# Nanobody substitutions at the surface of a Bacteriovoracales DUF501 protein

Target, a DUF501 domain-containing protein (possibly one domain of it): MLNFLHNRSISILNTQVTDKDIEQIEAFLKREARGILEVSARTADARPASIKVTPVVDKVPFPTIYWLVDPVVYKAISQIEGQGFTKELQAMIDADEELKEKVKAIHESYRDERVKLFKEMNLELPDNMMPMITDTGIGGLRDFYHLRCLHMFYAYHLVRPHVIGEMVDRKLKQS

Starting nanobody: QVQLVESGGGLVQPGRSLRLSCAASGYPLSRFDVAWYRQAPGKQRELVASIFPLGNTDYADSVKGRFTISRDNGKNTVYLQMNSLKPEDTAVYYCNVGDDFYWGQGTQVTVSS

Predicted structure:
């Protein structure tokens, strides 16, 4: 039994991808959704919120393995990014050694999960493409003290809660 | 191997516009962070604009309101629309995929009277 820690996600237990899920995800993305492995988090009304995708499609790396597909949360996060919240968070990280180490741990956790998935699925890539899987964190970043896209951090947070996601949660509640 | 082709650079007068293109072959740009960087002579390469897989964007303060990054998934191309160009925008502009993984060869933008 998985714990539900975020009041906007109703379940991480019903992860099977249905045809309805694919329809909703593709409508949001406005493109074909290839390589979906599961719906890792759902809204209270059972719509996909975070999806897990294969790290390799057609022998090409796909380093972003969790995607935020909840249109409401996506828009809300875009609005706070437009107000400068990502830069505000980055300044806090740069000034706080403890927070820097927590952010590094988030990137490392994401990278390690992607490497584990790559191995479990028995995937292969050319050697020159492997660093995208083995060396980068969230958003494909090599600098593990940096934020770039809060949507990607939040997609991960819905499945694996973390300090940046908690700060986003608090910011969204203040709106 | 990923090949990136930048185009659209040139010599223009201040206040004019250019549109840069970054096209990839055999590799969907929509899977990756794509960014434009620029480098003026004797200066460090600087981030100008980014577009992320979900379509959200980010900009350097020096170009906000003047530059727009966009993506056309059907053409597998990322654009940088550069309006109200200033002499300080003069640089070689580079397309980057995956945060330093793949780089184009660059396209020169020169803003001069």

The site combines target loops carrying Arg31, Arg34, Val60, Phe62, Arg142 and Arg148 with a strand bearing Trp67 and helices bearing Tyr74, Met129, His151 and Met152. All three of the nanobody's binding loops (CDRs) reach it. Numbering is sequential along each chain, and every substitution is in the binder. Structures and effects alike come from computation, not experiment. Each mutant is built on and compared with the running best, initially the starting nanobody.

## Around target Arg148 and Tyr74

The first mutant combines p.Ser30Phe, p.Asp33Tyr and p.Asp99Phe. Ser30 hydrogen-bonds to target Arg31, Asp33 grazes target Arg148, and Asp99 forms a salt bridge with that same arginine. The mutant is expected to be a much weaker binder and has no reliable pose. Placing three aromatic rings at once may crowd this arginine-rich surface.

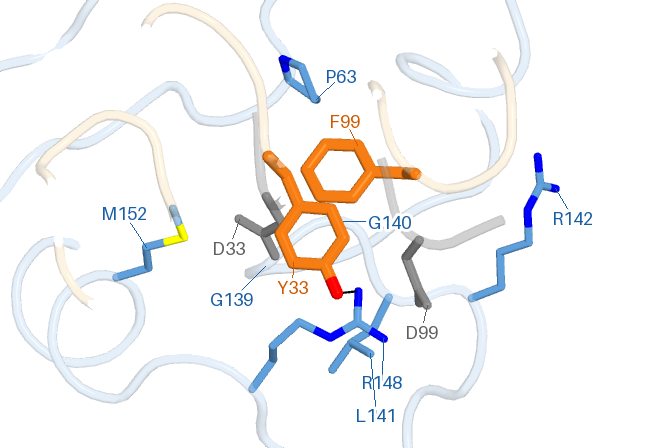
Substitutions p.Asp99Phe and p.Asp33Tyr near target Arg142 and Arg148, with old side chains gray, new ones orange and target residues blue. Only one of the repeated predictions is pictured each time, with dashes for its possible hydrogen bonds; some don't hold up in repeat predictions, and the text doesn't count them.

Next come p.Pro53Tyr, p.Gly55Phe and p.Asp99Val. Pro53 rests on target Trp67 and Met152, Gly55 brushes target Tyr74, and Asp99 pairs with target Arg148. The set is predicted to diminish binding, and its placement is uncertain. Valine cannot keep the salt bridge, and the CDR2 turn may need glycine's flexibility.

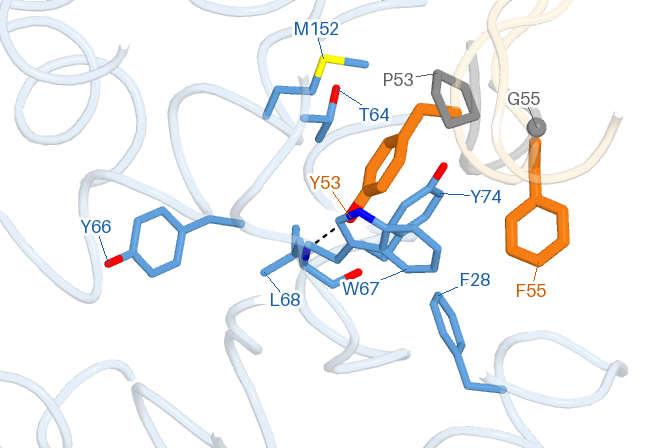
Substitutions p.Pro53Tyr and p.Gly55Phe beside target Trp67, Tyr74 and Met152.

With p.Phe52Tyr, p.Leu54Met and p.Tyr102Phe, the residues replaced lie against target Arg148, Cys149 and Met152 (Phe52), Trp67, Leu68 and Tyr74 (Leu54), and Met132 (Tyr102). Predicted binding is essentially unchanged, so the starting design stays. These conservative swaps preserve the packing. Met54 additionally reaches target His151 and Met152, while binder Ser50 loses its hydrogen bond to target Arg148.

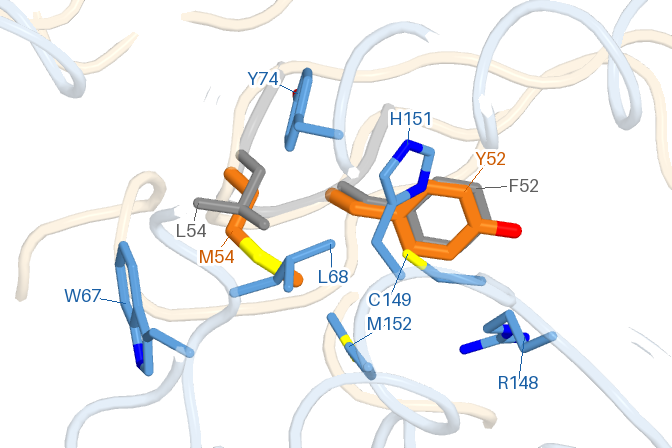
Substitutions p.Leu54Met and p.Phe52Tyr among target Trp67, Tyr74, Arg148 and Met152.

Substitutions p.Ser30Tyr, p.Leu54Gly and p.Asn56Leu replace Ser30 at target Arg31, Leu54 at target Trp67 and Tyr74, and Asn56, which hydrogen-bonds to target Tyr74 and His151. A far weaker binder is expected, with no dependable pose. Glycine offers no side chain for packing and leucine no side-chain hydrogen bond, so CDR2 plausibly loses its hold.

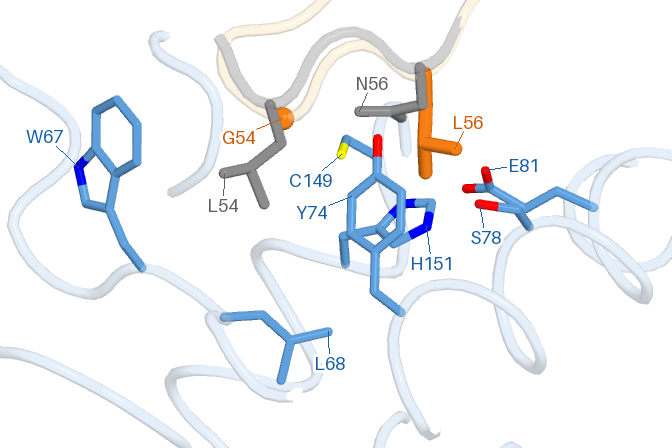
Substitutions p.Asn56Leu and p.Leu54Gly, overlaid on the earlier pose, near target Trp67, Tyr74 and His151.

## The target's arginine-bearing loops

Another mutant carries p.Ser30Asp, p.Arg31His, p.Asp99Trp and p.Asp100Asn. Ser30 bonds to target Arg31, and the binder's own Arg31 lies on target Val57 and Phe62, close to the like-charged target Arg34. Asp99 pairs with target Arg148, and Asp100 skims target Arg142. The combination is predicted to boost binding and becomes the running best.

Asp30 now forms a salt bridge with target Arg34, and His31 keeps the contact with target Phe62. Trp99 packs against target Gly140 and Arg148 and hydrogen-bonds to the Gly139 backbone, while Asn100 makes no lasting contact. Exchanging repulsion for attraction probably helps, and tryptophan offers a hydrogen-bond donor that phenylalanine and valine lack.

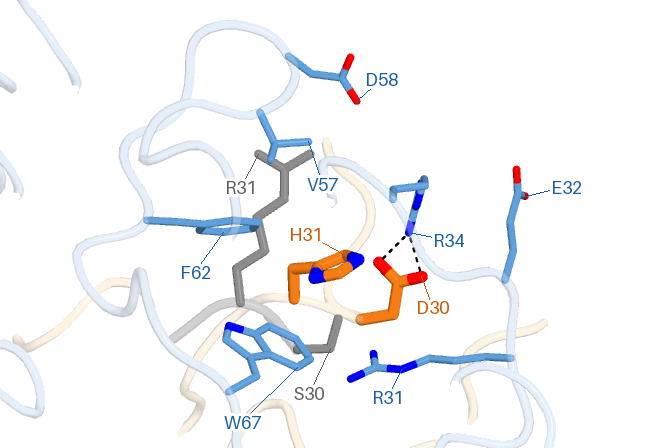
Substitutions p.Arg31His and p.Ser30Asp facing target Arg31, Arg34 and Phe62.

The single substitution p.Gly98Pro alters a residue that only grazes target Met132. It is predicted to diminish binding. Pro98 brushes target Gly140, and binder Pro28 and Trp99 even gain contacts, so the contacts do not explain the loss. Proline may restrict the CDR3 backbone unfavorably.

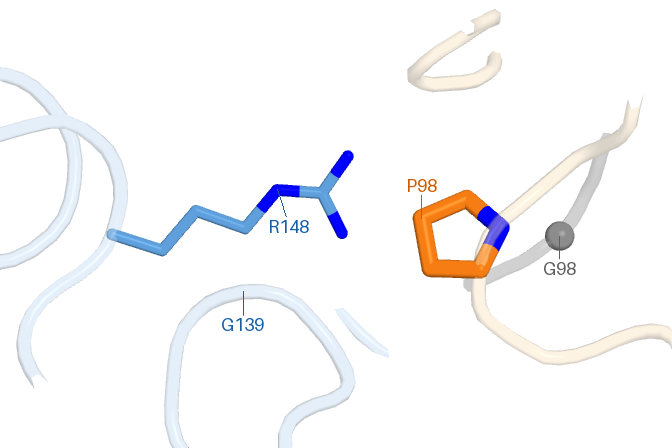
Substitution p.Gly98Pro near target Gly139 and Arg148, with the old binder overlaid on the new pose.

In the mutant with p.Tyr27Ile, p.Asp30Glu, p.Pro53Ala and p.Gly55Ala, the outgoing residues meet target Val60, Arg31 and Arg34, Trp67, and (faintly) Tyr74, respectively. It is expected to be a much weaker binder and cannot be placed with confidence. Losing the ring at 27, lengthening the acid at 30 or stiffening the turn at 55 could each contribute.

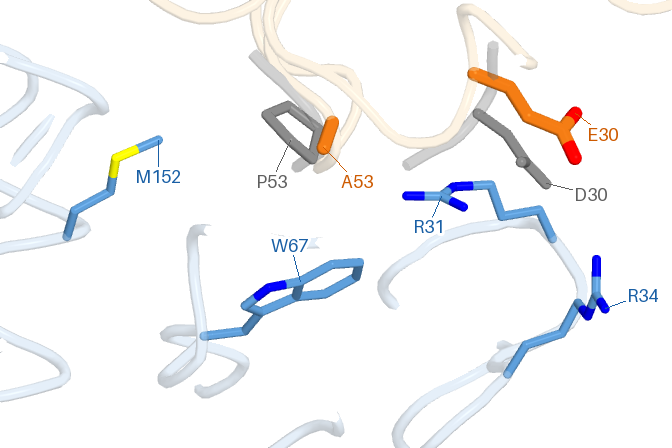
Substitutions p.Pro53Ala and p.Asp30Glu by target Arg31, Arg34 and Trp67.

## CDR2 and the Trp67 strand

Substitutions p.Phe52Tyr and p.Pro53Ala return, joined by the reversion p.Asn100Asp. Phe52 lies on target Arg148, Cys149 and Met152, Pro53 lies on target Trp67, and Asn100 has no stable partner. This mutant is expected to be a stronger binder, and all three changes are carried forward. Tyr52 and Ala53 retain their predecessors' contacts, whereas Asp100 forms a salt bridge with target Arg142. That charge pair is the likeliest source of the gain, though it is not isolated.

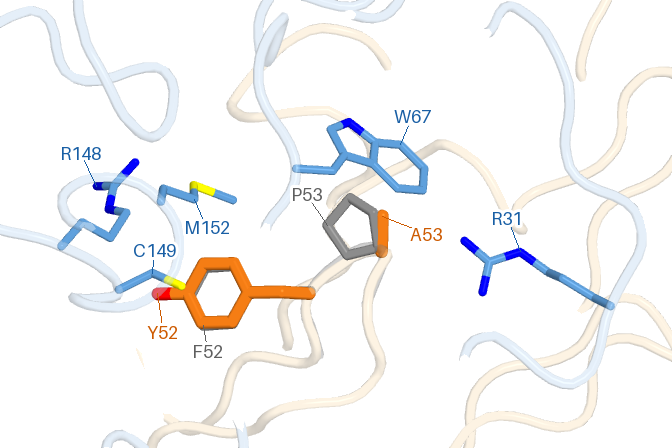
Substitutions p.Phe52Tyr and p.Pro53Ala against target Trp67, Arg148 and Met152.

The next mutant has p.Tyr27Asp, p.Tyr52Arg and p.Leu54Gly. Tyr27 hydrogen-bonds to the target Val57 backbone and packs on target Asp58 and Val60. Tyr52 covers target Arg148, and Leu54 sits against target Trp67, Leu68 and Tyr74. The trio is predicted to diminish binding sharply, leaving no credible pose. Besides removing packing, it probably sets like charges together, Asp27 near target Asp58 and Arg52 near target Arg148.

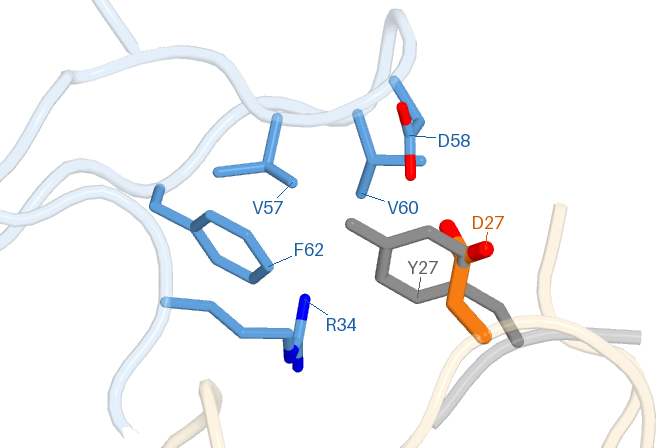
Substitution p.Tyr27Asp, overlaid on the earlier pose, near target Val57, Asp58 and Val60.

Substitutions p.Tyr27His, p.Ala53Gln and p.Asn56Phe replace residues that contact target Val57, Asp58 and Val60 (Tyr27), Trp67 (Ala53), and Tyr74 and His151 (Asn56). A much weaker binder is expected. The pose shifts, and although Gln53 bonds to the target Thr64 backbone and Phe56 reaches target Phe28 and Trp67, the hydrogen bonds at 27 and 56 disappear. Binder Asp30 also stops packing on target Arg31. The new contacts apparently fail to compensate.

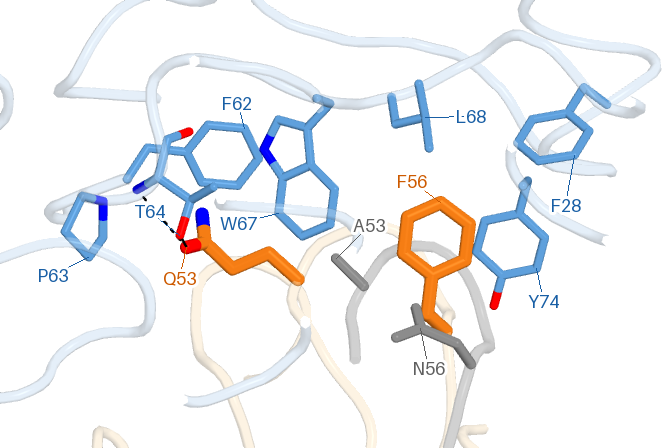
Substitutions p.Asn56Phe and p.Ala53Gln among target Phe28, Thr64, Trp67 and Tyr74.

A further mutant joins p.Asp30Thr, p.Ala53Ile, p.Leu54Phe and p.Asn56Thr. Asp30 pairs with target Arg31 and Arg34, Ala53 and Leu54 share target Trp67, and Asn56 bonds to target Tyr74 and His151. These changes are predicted to diminish binding greatly. Ile53 and Phe54 find additional neighbors, but Thr30 forfeits both salt bridges and Thr56 the hydrogen bond to target His151. The polar losses likely outweigh the added packing.

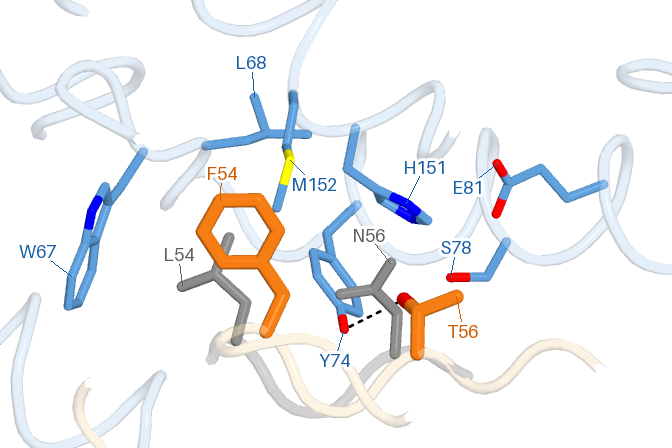
Substitutions p.Leu54Phe and p.Asn56Thr near target Trp67, Tyr74 and His151.

## Around target Val60, Phe62 and Met129

On its own, p.Phe101Leu replaces a ring lying across target Val60, Pro61, Met129 and Met132. The mutant is expected to be a stronger binder and takes over as the running best. Leu101 touches only target Pro61 and Met129, and binder Tyr27 loses its packing on target Val60. The gain is not evident from the contacts, but leucine may fit this hydrophobic patch with less strain.

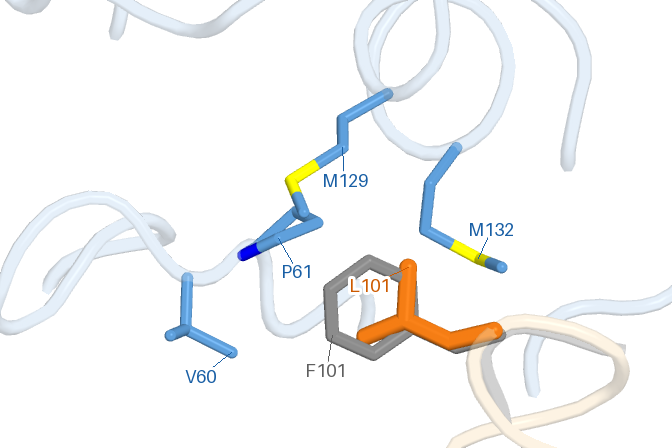
Substitution p.Phe101Leu beside target Val60, Pro61, Met129 and Met132.

Then p.Phe32Thr, p.Ala53Tyr and p.Tyr102Met are combined. Phe32 packs against target Val60 and Phe62, Ala53 against target Trp67, and Tyr102 only skims target Val60 and Met129. Together they are predicted to boost binding and are retained. Thr32 and Met102 make little contact, but Tyr53 spreads across target Phe62, Thr64, Trp67 and Met152, probably filling space alanine left empty. Its earlier appearance in a weaker mutant may reflect the accompanying substitutions or the different background.

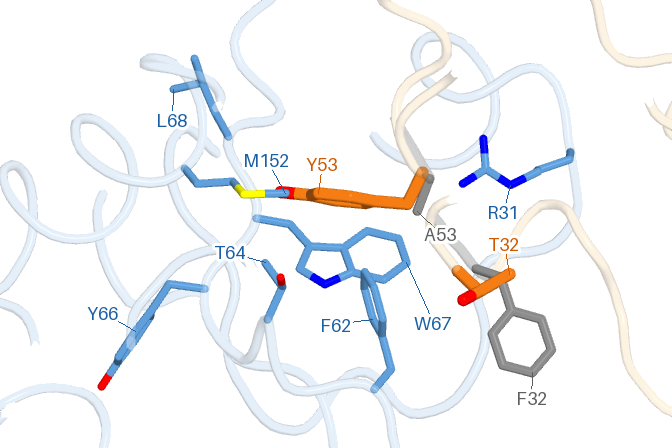
Substitutions p.Ala53Tyr and p.Phe32Thr near target Phe62, Thr64, Trp67 and Met152.

With p.Tyr53Arg, p.Leu54Phe and p.Leu101Ala, the changes fall on Tyr53 at target Phe62 and Trp67, Leu54 at target Leu68 and Tyr74, and Leu101 at target Pro61 and Met129. The expected result is a far weaker binder, without a trustworthy pose. Arg53 would bring positive charge into a largely nonpolar pocket near target Arg31, and alanine may be too short at 101.

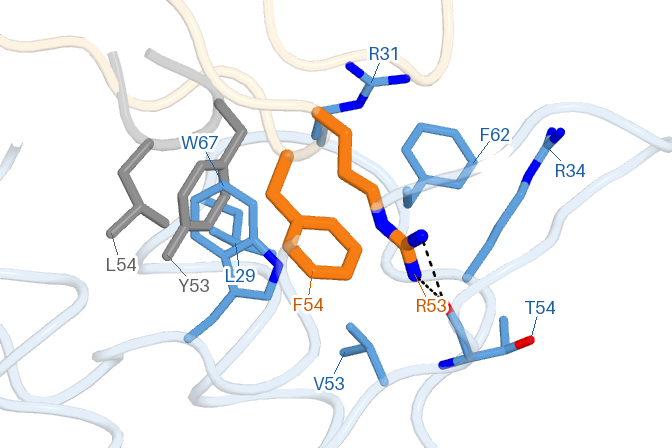
Substitutions p.Tyr53Arg and p.Leu54Phe, shown with target Arg31, Arg34, Phe62 and Trp67.

Substitutions p.Thr32Met, p.Val34Thr and p.Met102Tyr affect loosely engaged residues. Thr32 grazes target Phe62, Val34 has no consistent partner, and Met102 brushes target Val60. The set is predicted to boost binding and is adopted. Met32 packs on target Val60, the restored Tyr102 meets target Met129, and Thr34 remains out of contact. Binder Tyr27 regains its bond to the target Val57 backbone, though Tyr53 loses its backbone bond to target Arg31. Better coverage of the hydrophobic patch plausibly explains the gain.

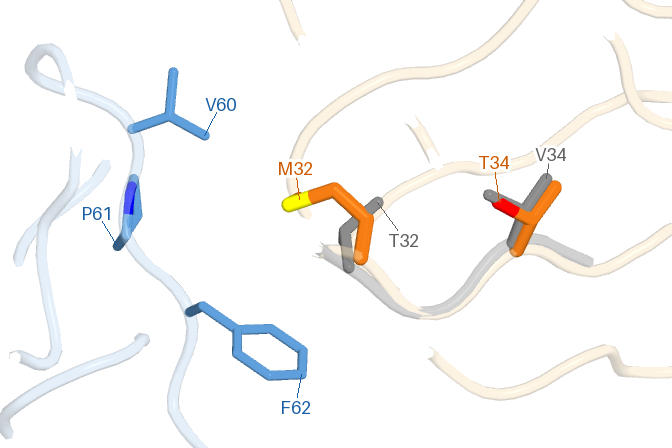
Substitutions p.Thr32Met and p.Val34Thr, shown with target Val60, Pro61 and Phe62.

## The complete interface

This last mutant is the best overall. It has a confidently modelled interface and is expected to be a much stronger binder than the starting nanobody.

Final nanobody: QVQLVESGGGLVQPGRSLRLSCAASGYPLDHMDTAWYRQAPGKQRELVASIYYLGNTDYADSVKGRFTISRDNGKNTVYLQMNSLKPEDTAVYYCNVGWDLYWGQGTQVTVSS

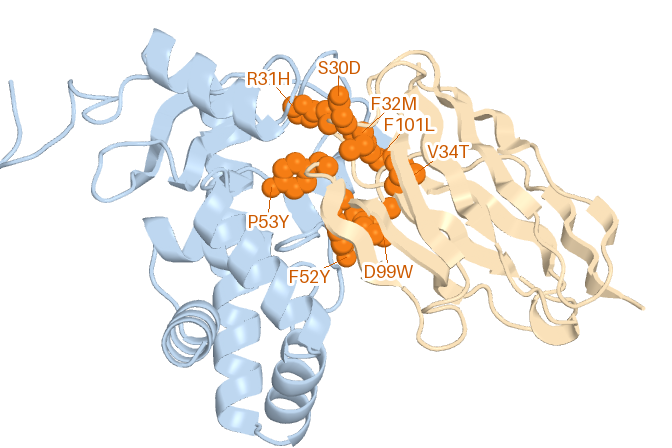
The final complex, with the target pale blue, the binder pale orange and side chains that differ from the start as orange spheres.

The predictions favor acidic residues opposite the target's arginines: Asp30 for Arg31 and Arg34, and Asp100 for Arg142, with histidine rather than arginine at binder position 31. Target Arg148 is covered by the rings of binder Tyr52 and Trp99, and framework Asp61, never varied, pairs with target Lys87.

In CDR2 they favor tyrosine at 53 against target Phe62 and Trp67, leucine (methionine seems tolerated) at 54 against target Tyr74, glycine at 55, and asparagine at 56 for target His151. The patch formed by target Val60, Pro61 and Met129 suits binder Tyr27, Met32, Leu101 and Tyr102.

They disfavor proline at 98, arginine at 52 or 53, rings at 30, glycine or phenylalanine at 54, and replacement of Tyr27, Gly55 or Asn56. Only the preferences for glycine over proline at 98 and leucine over phenylalanine at 101 rest on single substitutions, and the others are inferred from combinations.